Client: The target is a VOC family protein from the Terrabacteria group.

Target sequence: MPNPVVHFEVQSNDAEKSKAFFREVFGWNISDAPMPGGMTYGVVDTQTESGINGGIGPSFTDETCVAFYIEVDDLQAYLDKAVAAGGQVLMPVTVIPGAVTMAFFSDPAGAAVGLVASETPPAE

Starting minibinder sequence: SSYPVYSVFNRREPGLDADAVSISLKDGVVTVTVNGETLDEDDYEVVGEYEYEDYYYLLVFFKYNGKRYMAAARKKKQ

Predicted complex (target, then binder):
């Protein structure tokens, strides 16, 4: 069965500026959810009937980036498939307590992409 | 006491092997060691402490060799 993209993510080095921009230009509803260390994650509802929803949150690097998450039923199995196809593991299967289980890989050309488990959507 | 690390990542580049990172908590002080090198206190920060199901969890942000990482660690409850 094919696997859908279920979440986009703006990984911003100035998340409040990013939230303000997308609210102003595109009218997104962005609700702050608490994160560890006093940070917040902007849960994005685009308020449309089609497309996908996402998030705007802090980048863990010096750079602002965009990623998306593919939903799979077995994170480790799909990480292994990605590596067998020429990708690299960027983030092993990781449980984030009370929220989501996720992983990240890069394709052979360096595109970084997230995976999330079917039973644990990224946003509440 | 020691918090076994189970994931080390920054989501942009390959992360470190979890076995390369050691995290301990003693008297409220967290110590981070990477490849046998104890990090300076300015190079890491605890950004999450959680109690969930059978575990205590720590999330630690750290800088090592000019790169930034998150380490996720957990210790089983007694």

Consultant: All structures and effects discussed here are a structural model's predictions, plausible but not verified by measurement.

Client: What does p.Val47Ile + p.Tyr52Ala + p.Glu53Asp do to the binder?

Consultant: It is predicted to be deleterious, so the starting design remains the baseline. There, binder Val47 shares a backbone hydrogen bond with target Gly37, binder Tyr52 rests against target Pro97 and Gly98, and binder Glu53 has no lasting contact. The mutant cannot be placed reliably on the target, and no single edit can be blamed.

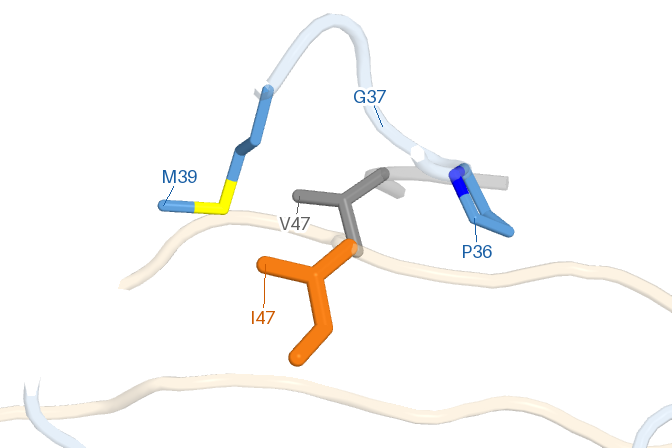
Close-up of p.Val47Ile near target Pro36, Gly37 and Met39, with the old side chain gray, the new one orange and target residues blue. Dashes in these pictures mark polar contacts in a single prediction; a bond that most other predictions lack is treated as absent in the text.

Client: What about p.Tyr6Phe + p.Tyr50Ile + p.Phe61Arg?

Consultant: The modelled interaction gets much stronger, and this mutant becomes the baseline. Binder Phe61 only grazes target Phe60, whereas arginine hydrogen-bonds to the backbone of target Ser59 and Phe60 and lies against Thr61 and Asp62. A long, positive hydrogen-bond donor plausibly suits this acidic loop. Binder position 6 trades its contact with target Thr94 and its bond to the Val95 backbone for packing against Ile96. Binder position 50 keeps target Pro36 but leaves Pro97.

The binder also shifts: its Phe9 gains target Leu90 and Phe104, while its Arg11 leaves target Glu9, Met91 and Phe104 for Cys65. With so much changing, no edit earns the credit alone.

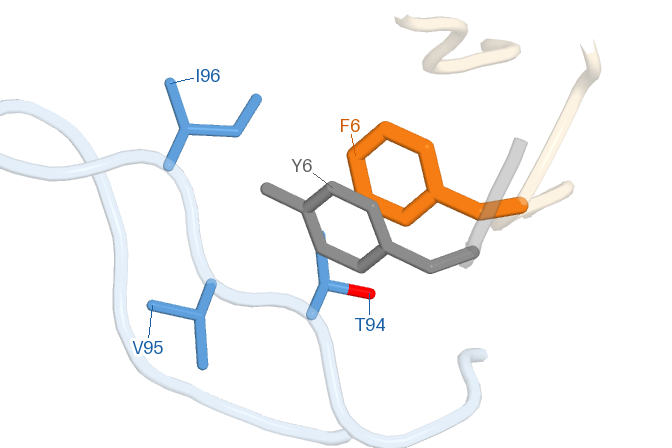
The p.Tyr6Phe edit beside target Thr94, Val95 and Ile96.

Client: How does p.Arg11Glu fare?

Consultant: It is predicted to diminish binding sharply and is dropped. Binder Arg11 lies against target Cys65 and hydrogen-bonds to the Val66 backbone, while the mutant has no dependable placement. Glutamate is shorter, oppositely charged and unable to donate that bond, any of which could matter.

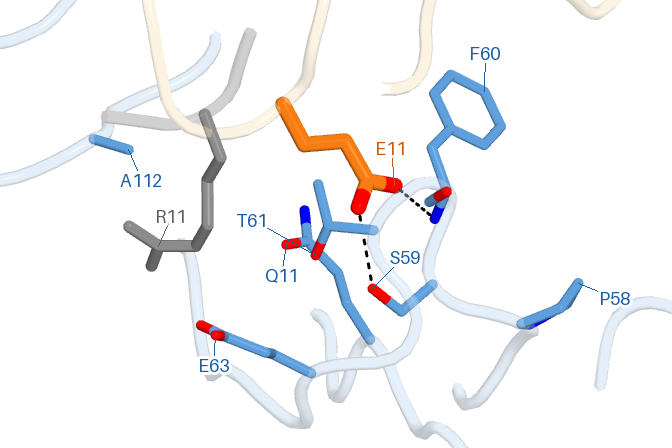
The p.Arg11Glu edit with target Gln11, Phe60, Thr61 and Glu63.

Client: And p.Val8Pro + p.Phe9His + p.Asn10His?

Consultant: This is predicted to be strongly deleterious, so the baseline stands. Binder Phe9 nestles among target Phe60, Thr61, Leu90, Met91 and Phe104, while binder Val8 and Asn10 only skim the surface. The new arrangement is uncertain. Histidine may be too polar for that largely hydrophobic patch, and proline may disrupt the binder's first strand.

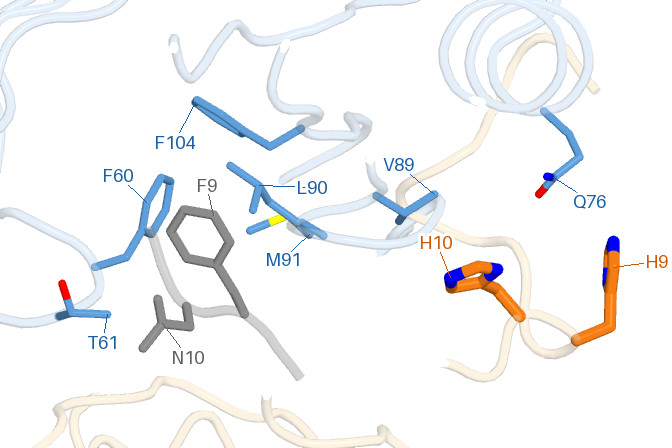
The p.Phe9His + p.Asn10His edits laid onto the baseline's pose, near target Phe60, Leu90, Met91 and Phe104.

Client: What happens with p.Pro14Lys?

Consultant: It is predicted to be neutral and is not carried forward. Binder Pro14, in a loop, rests on target Gln88, whereas lysine merely brushes target Gln88, Val89 and Leu90. That suggests the proline's contact contributes little.

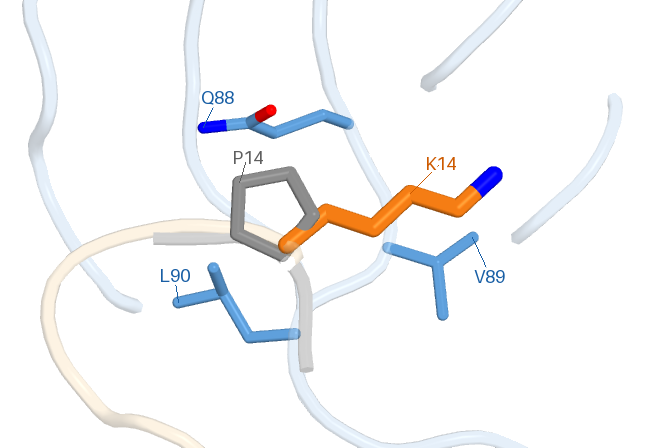
The p.Pro14Lys edit beside target Gln88, Val89 and Leu90.

Client: And with p.Val8Tyr?

Consultant: The modelled interaction gets much weaker, so valine stays. Binder Val8 makes only glancing contact with target Leu90, Met91 and Pro92, and the mutant's position is unresolved, so contacts do not explain the loss. A bulky ring may simply not fit at this point in the strand.

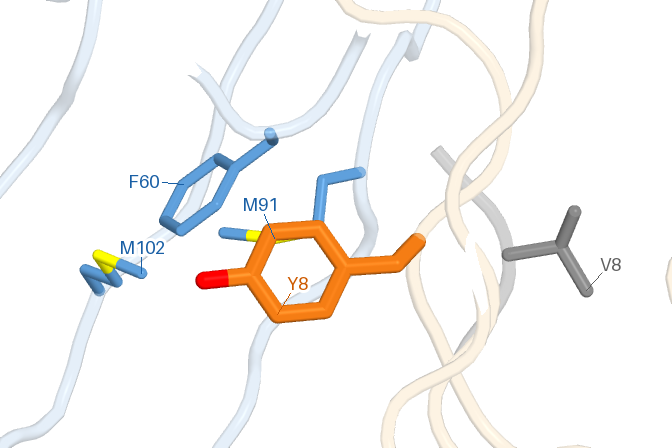
The p.Val8Tyr edit with target Phe60, Met91 and Met102.

Client: What does p.Arg12Asn + p.Val47Met + p.Arg68Ile do?

Consultant: Predicted binding falls steeply, and the baseline holds. Binder Arg12 and Arg68 form salt bridges with target Glu63 and Asp62, respectively, and both disappear. The asparagine hardly reaches target Leu90, the isoleucine sits against target Thr61 and Asp62, and the methionine firms up a faint contact with target Met39. Binder Arg61 also loses much of its hold. The added packing apparently cannot replace charge pairing at the acidic loop.

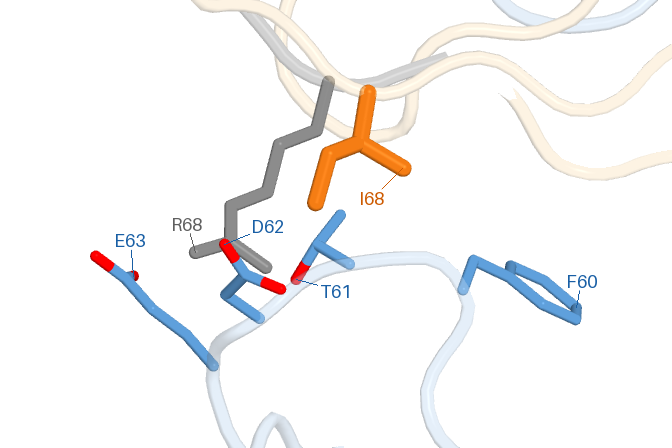
The p.Arg68Ile edit beside target Phe60, Thr61, Asp62 and Glu63.

Client: How about p.Pro14Glu + p.Arg61His + p.Arg68Ser?

Consultant: It is predicted to be highly deleterious and is set aside. Binder His61 still engages target Phe60 but lacks arginine's contacts with Ser59, Thr61 and Asp62, and binder Ser68 loses the salt bridge to target Asp62. The binder shifts, pulling its Phe9 off target Phe60, Leu90 and Phe104. New polar contacts, including binder Glu14 to target Gln88 and binder Arg11 to target Glu9, seem insufficient to compensate.

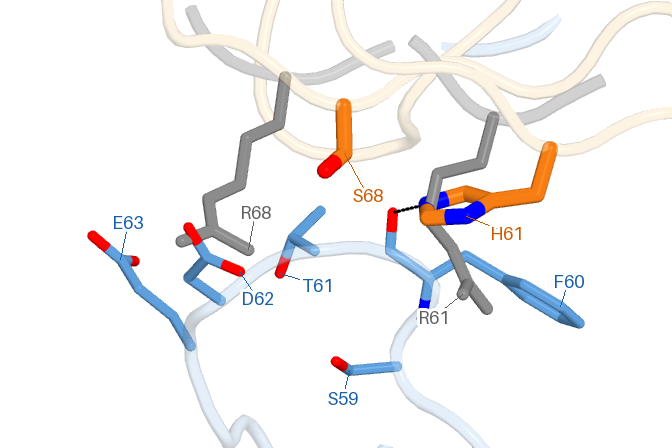
The p.Arg61His + p.Arg68Ser edits along target Ser59 through Glu63.

Client: What comes of p.Arg11Met + p.Pro14Ile + p.Arg68Thr?

Consultant: The modelled interaction gets weaker, leaving the baseline unchanged. Binder Met11 swaps arginine's contacts with target Cys65 and Val66 for packing against Phe60, Met91 and Phe104. It may compete with binder Phe9, which loses target Leu90 and Phe104. Binder Ile14 keeps target Gln88, but binder Thr68 gives up the salt bridge to target Asp62, another possible cause.

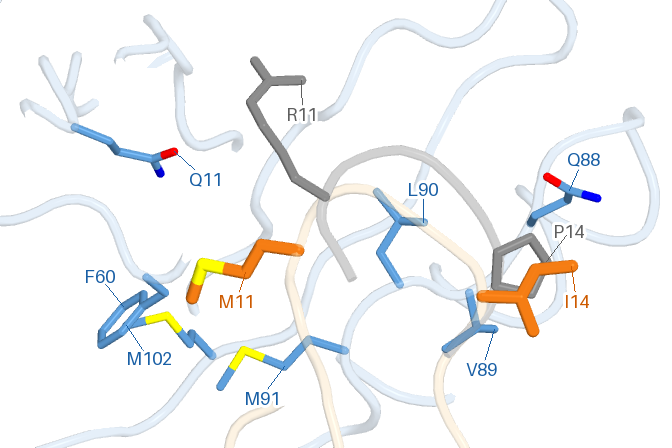
The p.Arg11Met + p.Pro14Ile edits with target Phe60, Gln88, Leu90 and Met91.

Client: And p.Phe9Met + p.Glu49Val + p.Ile50Val?

Consultant: Together they are predicted to diminish binding greatly, and the mutant is discarded. In the baseline, binder Phe9 occupies the hydrophobic patch, binder Ile50 meets target Pro36, and binder Glu49 grazes target Gly37. No trustworthy arrangement emerges for the mutant. Losing the flat aromatic ring is a plausible cause, though it is not isolated here.

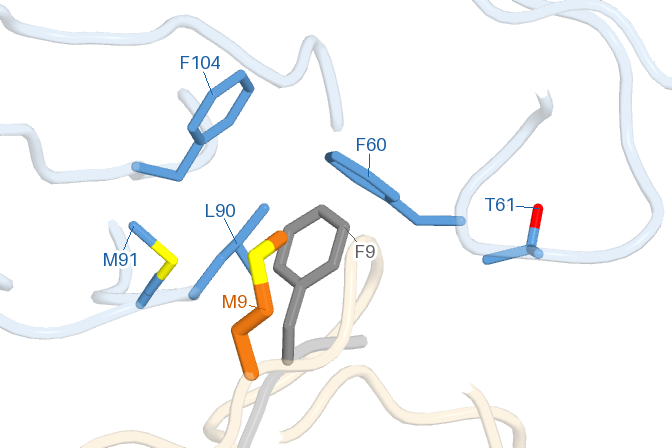
The p.Phe9Met edit among target Phe60, Thr61, Leu90, Met91 and Phe104.

Client: What is expected of p.Phe6Tyr + p.Tyr52Asp + p.Glu53Asp?

Consultant: A weaker modelled interaction, so the baseline stays. Binder Tyr6 regains its hydrogen bond to the target Val95 backbone in place of packing against Ile96. Binder Asp52 still meets target Pro97, and binder position 53 remains unengaged. Elsewhere, binder Arg11 moves from target Cys65 to Glu9, Phe60 and Phe104, while binder Phe9 loses target Leu90 and Phe104. That rearrangement may cost more than the restored bond returns.

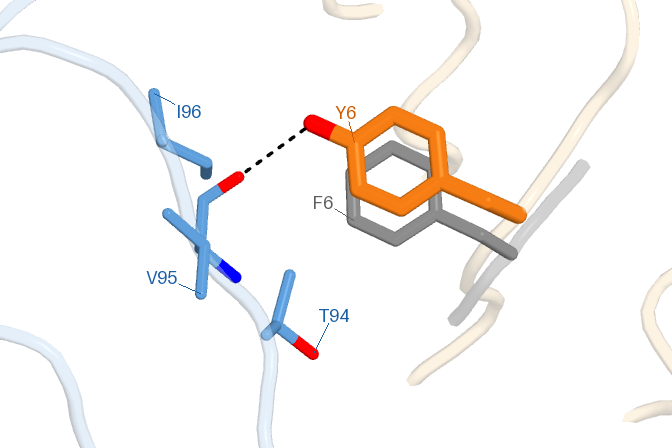
The p.Phe6Tyr edit beside target Thr94, Val95 and Ile96.

Client: What about p.Tyr52Ala alone?

Consultant: It is predicted to be beneficial and joins the baseline. Tyrosine and alanine both rest against target Pro97, so the contacts do not explain the gain, although a small side chain may sit more easily in this binder loop. The first mutant also carries this edit, which suggests its loss comes from the other edits or from the combination.

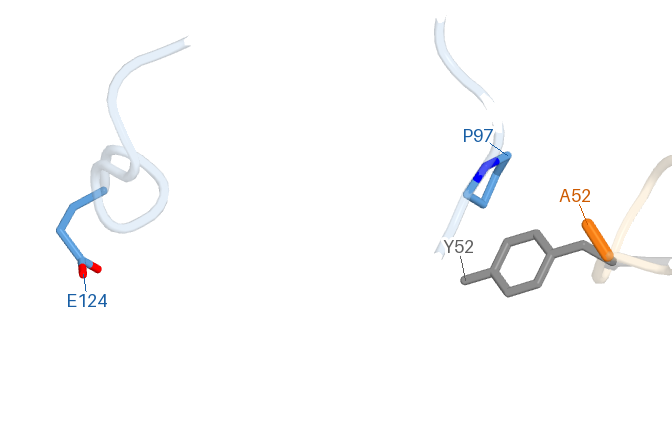
The p.Tyr52Ala edit with target Pro97 and Glu124.

Client: How does p.Phe9Val + p.Glu13Pro + p.Arg68Phe do?

Consultant: The modelled interaction becomes far weaker, and none of these is kept. In the baseline, binder Phe9 fills the hydrophobic patch, binder Glu13 skims target Leu90, and binder Arg68 lies against target Glu63. The new contacts cannot be read with confidence. Valine may be too short for the patch, proline may constrain the binder's loop, and phenylalanine removes a positive charge beside the target's acids.

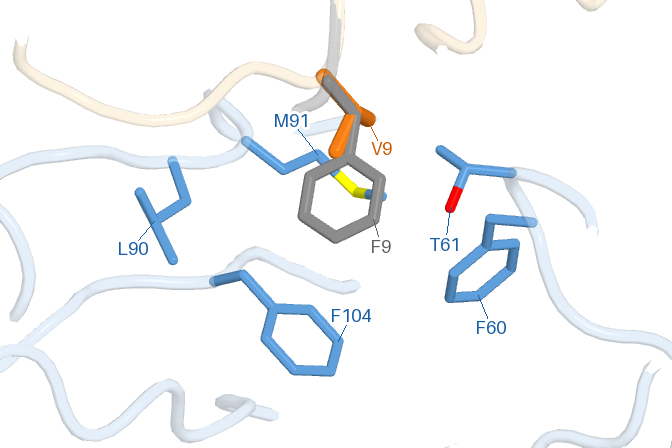
The p.Phe9Val edit laid onto the baseline's pose, among target Phe60, Leu90, Met91 and Phe104.

Client: And p.Phe9His + p.Tyr57Leu + p.Leu59Val?

Consultant: This mutant is predicted to be severely deleterious, so the baseline is retained. Besides replacing binder Phe9, it removes the binder Tyr57 ring from target Ile96 and Pro97 and shortens binder Leu59, which only just reaches target Met39 and Ile96. It settles into no reliable position. Poorer hydrophobic packing is a reasonable guess, but the edits cannot be separated.

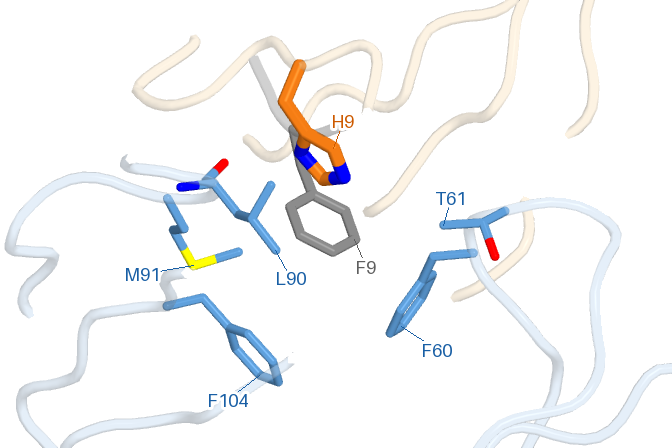
The p.Phe9His edit among target Phe60, Thr61, Leu90, Met91 and Phe104.

Client: What does p.Val47Ile + p.Glu49Val + p.Leu59Met do?

Consultant: It is predicted to boost binding and becomes the baseline. Where leucine makes only faint contact, binder Met59 packs against target Met39, Phe60 and Ile96. Binder position 47 goes from brushing target Met39 to resting on Phe60, while binder position 49 still only grazes target Gly37. Binder Arg61 gains a salt bridge to target Asp62 and loses contact with Thr61. Nonpolar side chains with more reach seem to fill the space better, though the gain belongs to the set.

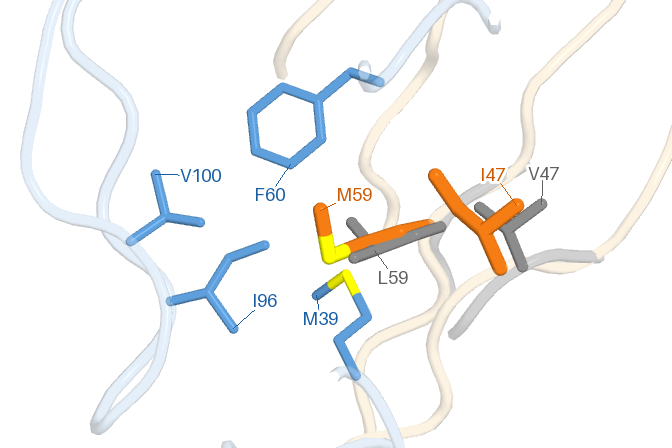
The p.Leu59Met + p.Val47Ile edits with target Met39, Phe60, Ile96 and Val100.

Client: How about p.Arg11Gln?

Consultant: Predicted binding is greatly diminished, so arginine stays. Binder Arg11 hydrogen-bonds to target Gln11 and the Val66 backbone and lies against Cys65. The new glutamine instead rests on target Phe60 and bonds to its backbone, while binder Phe9 loses target Thr61, Leu90 and Phe104. Despite some new packing elsewhere, this suggests that arginine both anchors its own loop and helps keep the nearby ring seated.

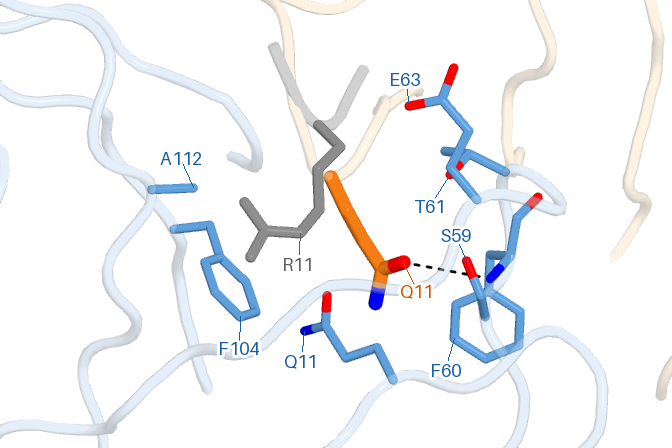
The binder's p.Arg11Gln edit with target Gln11, Phe60, Thr61 and Phe104.

Client: What happens with p.Phe6Arg + p.Arg12Ser + p.Ile50Thr?

Consultant: The modelled interaction weakens sharply, and the baseline stands. Binder Phe6 lightly touches target Thr94 through Ile96, binder Arg12 pairs with target Glu63, and binder Ile50 sits against target Pro36, Gly37 and Ile96. The mutant's placement is doubtful, but serine cannot form that salt bridge, and the other edits bring polar groups toward a mostly nonpolar surface. Either could contribute.

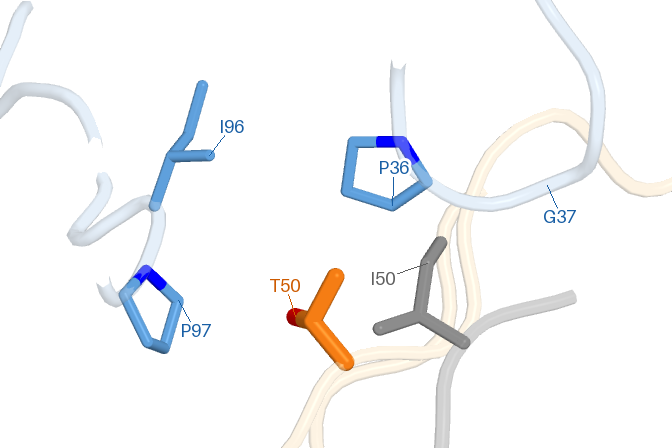
The p.Ile50Thr edit near target Pro36, Gly37, Ile96 and Pro97.

Client: And p.Arg12His + p.Glu13Thr + p.Arg61Ala?

Consultant: It is predicted to be strongly deleterious and is not adopted. Binder Arg12 and Arg61 form salt bridges with target Glu63 and Asp62, respectively, and the latter arginine also bonds to the target Ser59 backbone. Binder Glu13 scarcely meets target Leu90. With no credible arrangement for the mutant, a lost grip on the acidic loop remains an inference.

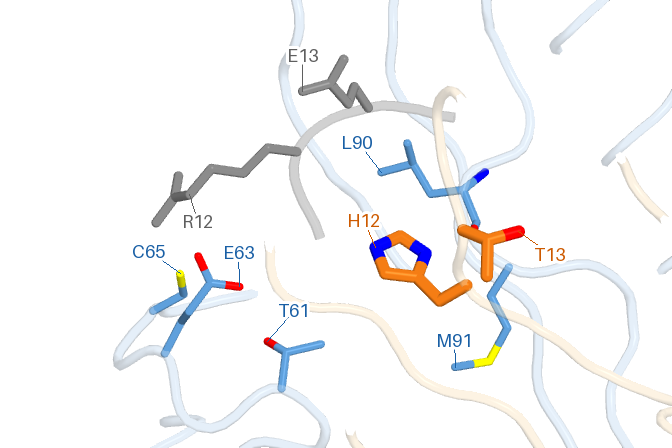
The p.Arg12His + p.Glu13Thr edits laid onto the baseline's pose, near target Thr61, Glu63, Cys65 and Leu90.

Client: Which design comes out best overall?

Consultant: The current baseline, which carries p.Tyr6Phe + p.Val47Ile + p.Glu49Val + p.Tyr50Ile + p.Tyr52Ala + p.Leu59Met + p.Phe61Arg. Its modelled interaction is much stronger than the starting design's, and its interface is predicted with confidence.

Final sequence: SSYPVFSVFNRREPGLDADAVSISLKDGVVTVTVNGETLDEDDYEVIGVIEAEDYYYLMVRFKYNGKRYMAAARKKKQ

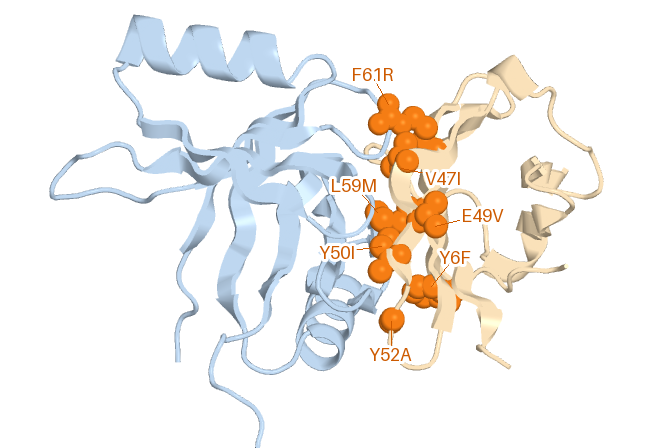
The whole final complex, with the target pale blue, the binder pale orange and side chains that differ from the start as orange spheres.

Client: So what does this target want from a binder?

Consultant: The predictions favor hydrophobic packing bordered by arginines. Binder Phe9 covers the patch formed by target Phe60, Leu90, Met91 and Phe104, and every mutant replacing it fares far worse, though always alongside other edits. Binder Arg11, which bonds to target Gln11 and the Val66 backbone, has more direct support, since glutamate or glutamine there is alone enough for a large predicted loss. Arginines at binder positions 12, 61 and 68 suit the target loop from Ser59 to Glu63, judging from combined edits.

Around target Pro36, Met39, Phe60, Ile96 and Pro97, the predictions favor nonpolar or aromatic side chains: binder Ile47, Ile50, Tyr57 and Met59, with a small alanine at 52. Binder position 14 appears more tolerant. They disfavor a bulky ring at binder position 8, stripping positive charge from beside the acidic loop, and new contacts that come at the cost of unseating binder Phe9.